# Designing a minibinder for an ArsR family regulator

The target is a bacterial transcriptional regulator of the ArsR family.

Target sequence: MDLTDEMPAKAEEVANFLKGLANSHRLLVLCALAEGERNVAQLIEATDIAPTSMSQHLAKLKEEGIVDFRREHRTLFYFIDHPAVSELMGILYQHFCKGK

Starting binder sequence: GKKKLSRKQKKARFRKIIAKHKKEFDAAIEAQLEVARARRRRRGGEEDDAEDAVGFLYAIFDMYEAEYEDEEYDDDDEVLDEVLREYYRKKKAQ

Here is the predicted structure of the unmutated complex.
């Protein structure tokens, strides 16, 4: 990150990125995806999020470039497609889940 | 085995399942359309999210189709694809 000329715009961009993650349901979705790709049924089972809410969260995460999917036949398998998110989920797991 | 249904009968069965869960299918489409509209405003140009939306409809359909696993019928991914794309187009046109 270049912190000299672009700091205000970069700060706003990073803040918006973090706001996209600052939702308990989206964090649960990302936590479930941190272990590997999942289809929507697996995500609902792992998180207990209603299908309509899951659709909204996955759509927003994909629009923000955080997740993507691949299709096998009629099944979508979602995965984290953002290096910073992958690293962040690793850090969060280490400090909030693994140490306990 | 599985029931052998005509193409028309398969479409009717798929539409029945979609209709029984209309609220969820409509909400999923609306969520995808809202994201696509926001992207279009930022980028300009044509919206190109039909594949994303239809892919989500597959996921929703698979979830609710599992509730009908006791019913034996012939799966047909090509027919289901046609039905889901038609449903998306009709909802988008509203």
């Amino acid at each position: 990150m270049d912190l000299t000329d672009e700091m205000p715009a970069k700060a706003e961009e990073v803040a918006n990125f973090l706001k996209g993650l600052a939702n308990s349901h989206r964090l649960l979705v990302l936590c479930a995806l941190a272990e590997g790709e999942r289809n929507v049924a697996q995500l609902i089972e792992a998180t207990d999020i209603a299908p309509t809410s899951m659709s909204q969260h996955l759509a927003k995460l994909k629009e923000e470039g955080i997740v993507d999917f691949r299709r096998e036949h009629r099944t979508l398998f979602y995965f984290i497609d953002h290096p910073a998110v992958s690293e962040l989920m690793g850090i969060l797991y280490q400090h909030f889940c693994k140490g306990k | 085995g599985k029931k052998k249904l005509s193409r028309k009968q398969k479409k009717a069965r798929f539409r029945k399942i979609i209709a029984k869960h209309k609220k969820e299918f409509d909400a999923a489409i609306e969520a995808q359309l809202e994201v696509a509209r926001a992207r279009r405003r930022r980028r300009g140009g044509e919206e190109d999210d039909a594949e994303d939306a239809v892919g989500f409809l597959y996921a929703i359909f698979d979830m609710y189709e599992a509730e009908y696993e006791d019913e034996e019928y012939d799966d047909d991914d090509e027919v289901l694809d046609e039905v889901l794309r038609e449903y998306y187009r009709k909802k988008k046109a509203q």

All structures are computer models, and the effects on binding are predicted from them, not measured.

## Trial 1

G55->M/F56->L/Y58->L/D62->E ranks far higher than the starting design and becomes the template, the best design so far, on which further changes are made. The start has no reliable placement on the target. Now, along binder helix 3, M55 packs against target F69, R71 and L76, L56 against target S55, L58 against target R71 and R74, and E62 against target R74. Flexible aliphatic chains may fit here better than aromatic rings, but no single change can take the credit.

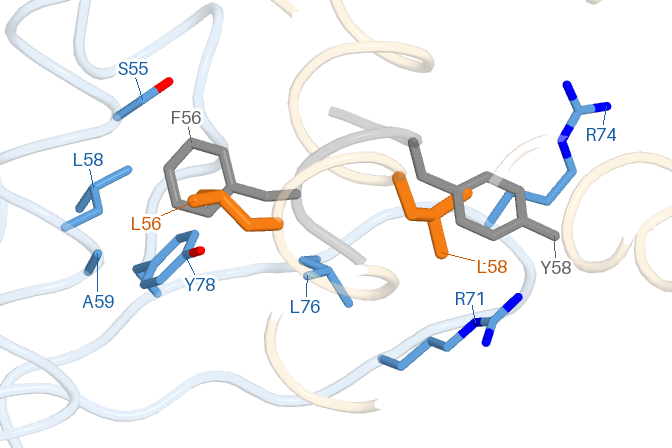
F56->L and Y58->L near target S55, R71 and R74, with old side chains gray, new ones orange and target residues blue. In every panel, a dashed line is a polar contact in that particular model; the description keeps to bonds found in a majority of the models.

## Trial 2

E62->P has a strongly negative predicted effect. The template's E62 rests against target R74, whereas the variant has no dependable binding position. Proline removes the acidic side chain and a backbone hydrogen-bond donor, so it probably also distorts helix 3.

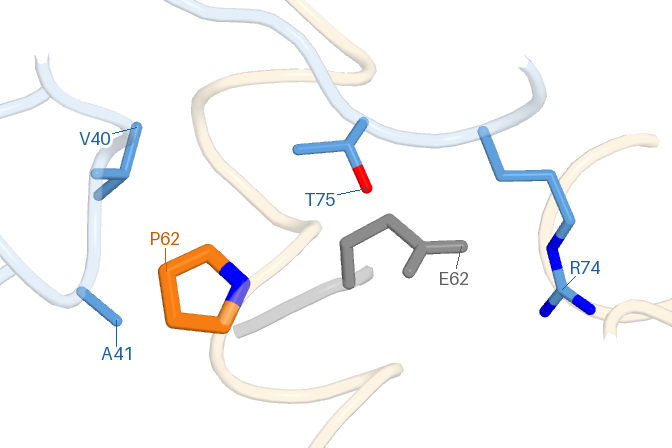
E62->P overlaid on the template's pose, near target R74 and T75.

## Trial 3

With A27->E/A59->W/I60->V/E62->D, the design ranks far lower. In the template, A27 contacts target T52, A59 meets target V40 and L76, I60 grazes target V40 and S55, and E62 meets target R74. No convincing interface remains. Tryptophan may be too bulky, or aspartate too short.

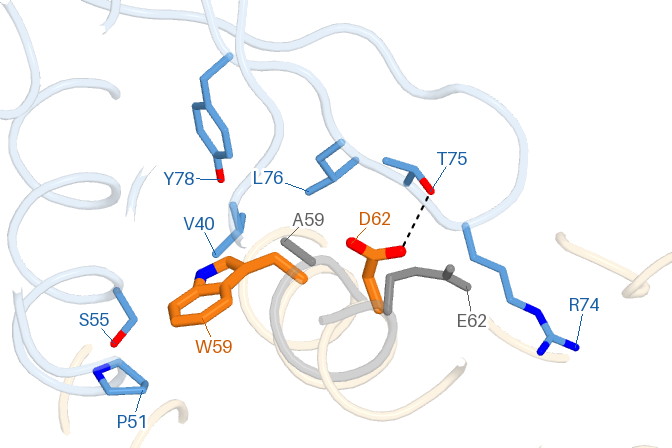
A59->W and E62->D beside target V40, R74 and L76.

## Trial 4

The predicted effect of K23->Y/R39->N/A59->M/M63->K is strongly negative, and the binder's placement becomes uncertain. The changes alter contacts with target T52, V40 and L76 and remove binder R39's salt bridge to target E63. They also put a charge where binder M63 lies against target A41, I44 and P51, a nonpolar patch unlikely to suit lysine.

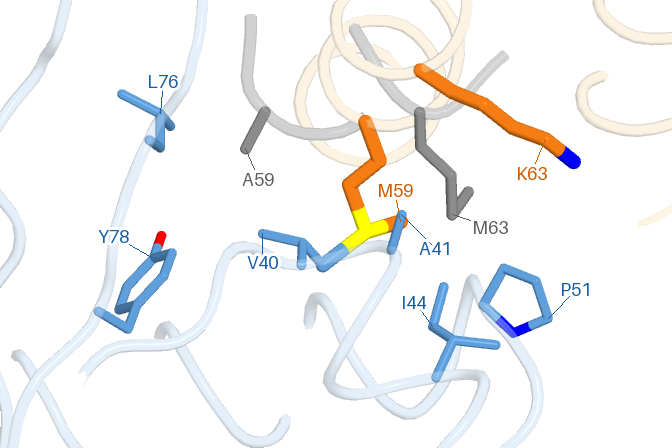
A59->M and M63->K with target V40, A41, I44 and P51.

## Trial 5

A28->E/R42->N/L58->Q/Y64->M ranks much lower, with no well-defined complex. The template's A28 and Y64 only brush target S55 and P51, respectively. Losing binder R42's salt bridge to target E63, or binder L58's packing against target R71 and R74, may matter more.

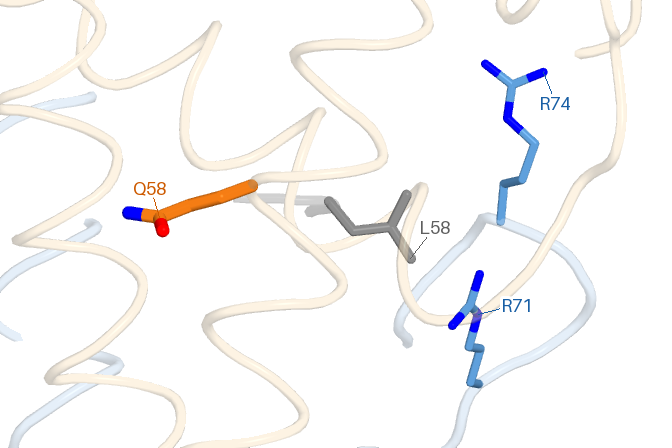
L58->Q superimposed on the template's pose, beside target R71 and R74.

## Trial 6

For F14->W/E24->F/A31->M/L58->R, the predicted effect is sharply negative. In the template, F14 skims target R74, E24 contacts target P51 and T52, and A31 contacts target Q56. The variant cannot be placed reliably. Its larger side chains may crowd the interface, and binder R58 could repel target R71 and R74.

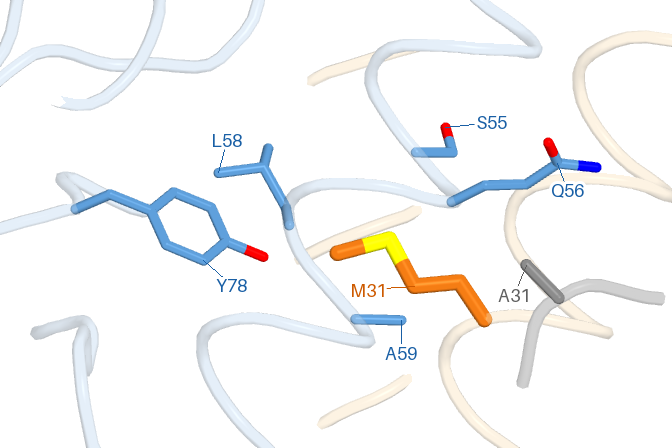
A31->M near target S55, Q56 and A59.

## Trial 7

The single change M63->Y ranks far lower. Binder M63 fits against target A41, I44 and P51, but with tyrosine no trustworthy arrangement emerges. A rigid ring with a polar tip seems poorly matched to this patch.

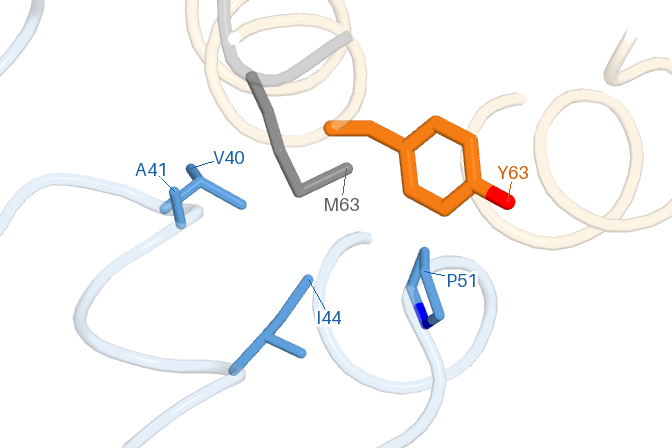
M63->Y laid onto the template's pose, with target A41, I44 and P51.

## Trial 8

A59->L/D76->Y gives a large negative predicted effect and leaves the docking unresolved. The template's A59 sits against target V40 and L76, while its D76 lightly touches target R74. Crowding at binder position 59 would agree with trials 3 and 4, although losing an acid near arginine could also contribute.

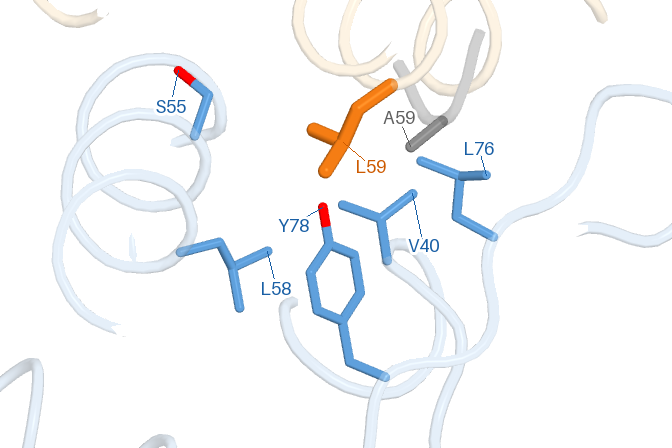
A59->L among target V40, L76 and Y78.

## Trial 9

G44->R ranks far higher and becomes the template. The loop glycine makes no lasting target contact, whereas arginine forms a salt bridge with target E63, despite lying near the like charge of target K62. Elsewhere, binder D52 gains a salt bridge to that lysine, and binder A31 gains packing against target S55. Together, these gains appear to outweigh any repulsion.

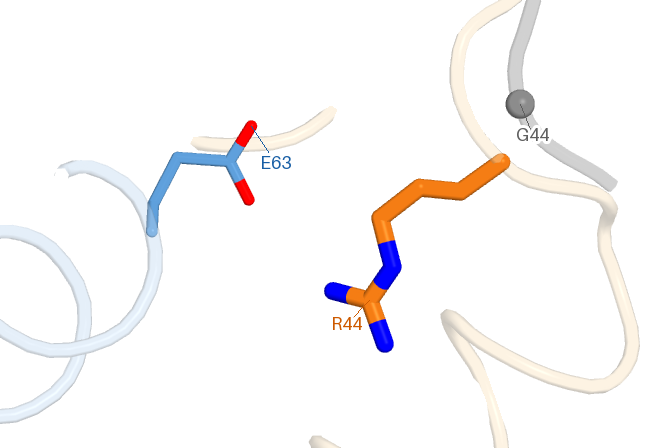
G44->R beside target E63.

## Trial 10

F14->Y/D77->F ranks much lower than the new template and lacks a clear binding position. Binder F14 only grazes target R74, but binder D77 hydrogen-bonds to target H73 and packs against both H73 and R74. Phenylalanine's side chain cannot supply that bond, making D77->F the likelier cause.

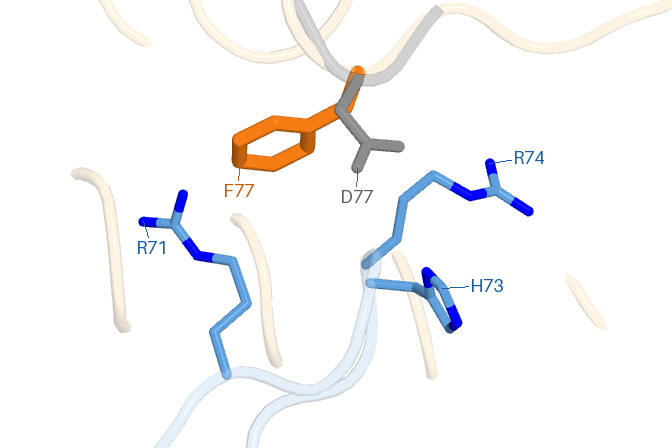
D77->F with target R71, H73 and R74.

## Trial 11

On its own, L58->D has a strongly negative predicted effect. The leucine nestles against target R71, R74 and L76; with aspartate, the complex becomes uncertain. An acid might seem a natural partner for arginines, but this position apparently needs nonpolar contact with their long side chains.

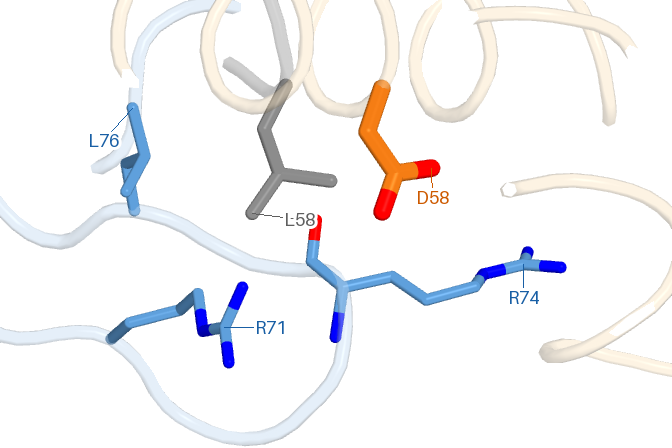
L58->D next to target R71, R74 and L76.

## Trial 12

After V35->A/E65->Y, the design ranks far lower and finds no reliable fit. The template's V35 contacts target A59, K60 and E63, and its E65 forms a salt bridge with target R74. Alanine offers less packing surface and tyrosine lacks the charge, so either could be responsible.

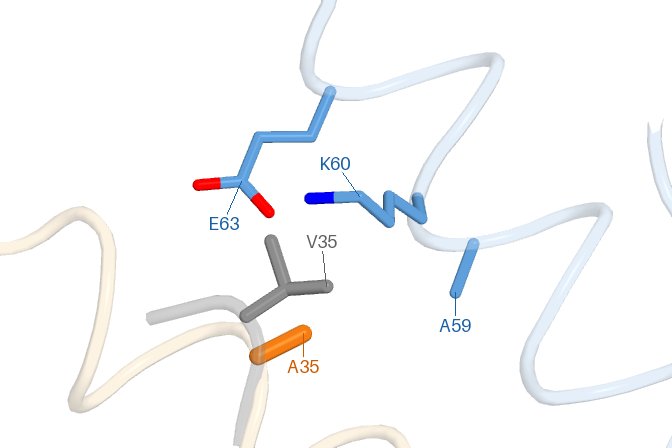
V35->A facing target A59, K60 and E63.

## Trial 13

The predicted effect of G45->S/L56->F is strongly negative. Binder position 45 makes no persistent contact before or after. Binder F56 keeps leucine's contact with target S55 and adds target L58 and A59, while binder E24 gains target T52. However, binder A31 loses target S55, binder V35 loses target K60, and binder R44 is no longer near target K62. The ring may displace helix 2, but the contacts do not clearly explain so large a drop.

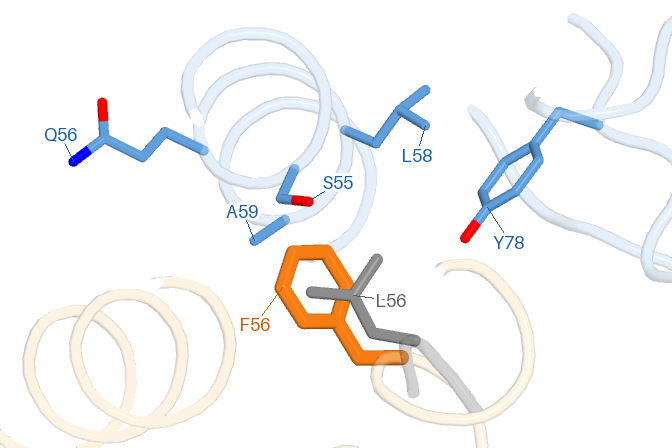
L56->F near target S55, L58 and A59.

## Trial 14

V35->S/L56->F/L58->F/D75->N ranks far lower, without a credible docked structure. Three aliphatic residues that pack against the target become polar or aromatic, and binder D75 loses the charge behind its salt bridge to target R74. Any of these could contribute.

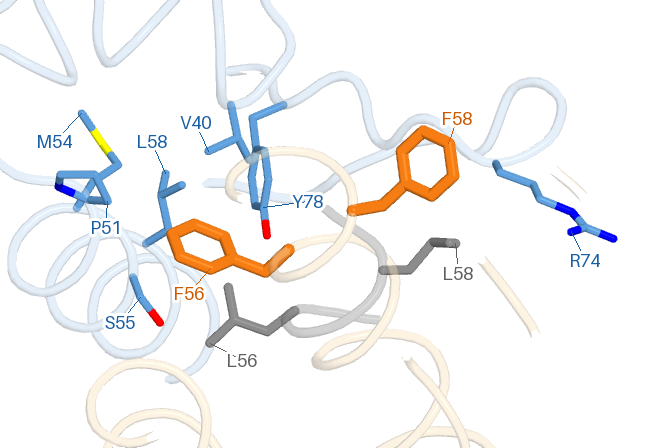
L56->F and L58->F with target S55, L58 and R74.

## Trial 15

A strongly negative predicted effect follows Q32->H/D52->E. The template's Q32 scarcely reaches target A59, while its D52 forms a salt bridge with target K62. The variant's placement is uncertain even though it keeps the acid. Perhaps the bridge depends on side-chain length, although histidine may be at fault instead.

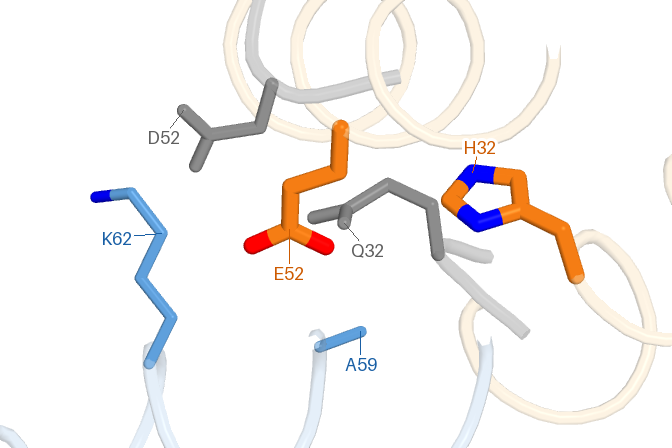
D52->E and Q32->H beside target A59 and K62.

## Trial 16

A59->G/M63->L ranks higher and is carried forward. Binder L63 retains methionine's contacts with target A41, I44 and P51 and adds target V40. Binder G59 only brushes V40, where alanine packs against both V40 and target L76. Binder D52 gains packing against target K62, while binder L56 loses target S55. Glycine may make room for the branched leucine, but neither change is tested alone.

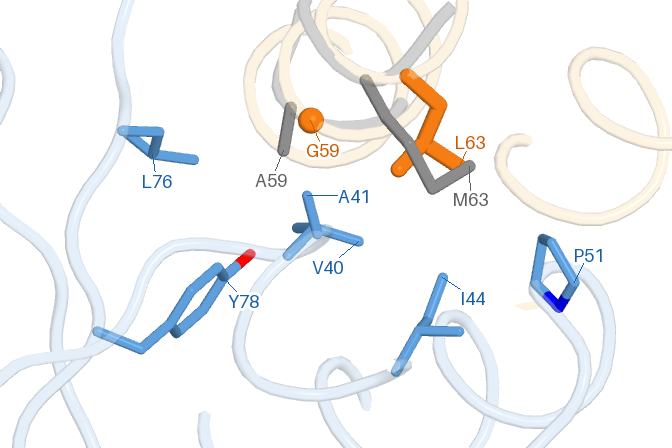
M63->L and A59->G with target V40, A41, I44 and P51.

## The resulting design

The best design comes from trial 16 and ranks far higher than the start, with a confidently predicted interface. It carries G44->R/G55->M/F56->L/Y58->L/A59->G/D62->E/M63->L.

Final binder sequence: GKKKLSRKQKKARFRKIIAKHKKEFDAAIEAQLEVARARRRRRRGEEDDAEDAVMLLLGIFELYEAEYEDEEYDDDDEVLDEVLREYYRKKKAQ

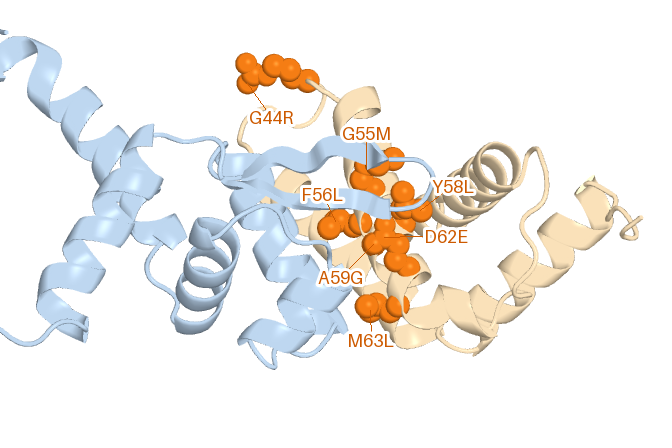
The final complex, with the target pale blue, the binder pale orange and side chains that differ from the start as orange spheres.

## What this target wants from a binder

The predictions favor aliphatic side chains along binder helix 3: M55 against target F69 and L76, L58 against target R71 and R74, and L63 against target V40, A41, I44 and P51, with a very small residue at binder position 59. On helix 2, compact A27, A31 and V35 follow the target helix from T52 to E63.

Around this core, they favor complementary charges. Binder E65, D76 and D77 pair with target R74, D81 with target R71, D52 with target K62, and R39 with target E63. Binder E62 hydrogen-bonds to the backbone of target L76, and binder D77 to target H73. Arginine at binder position 44 is also favored, although its salt bridge is not among the final model's main contacts.

The clearest things to avoid in the binder are proline at 62, tyrosine at 63 and aspartate at 58, each tested alone. Combined changes also suggest avoiding bulk at 59, phenylalanine at 56, smaller residues at 35 and the removal of charged partners.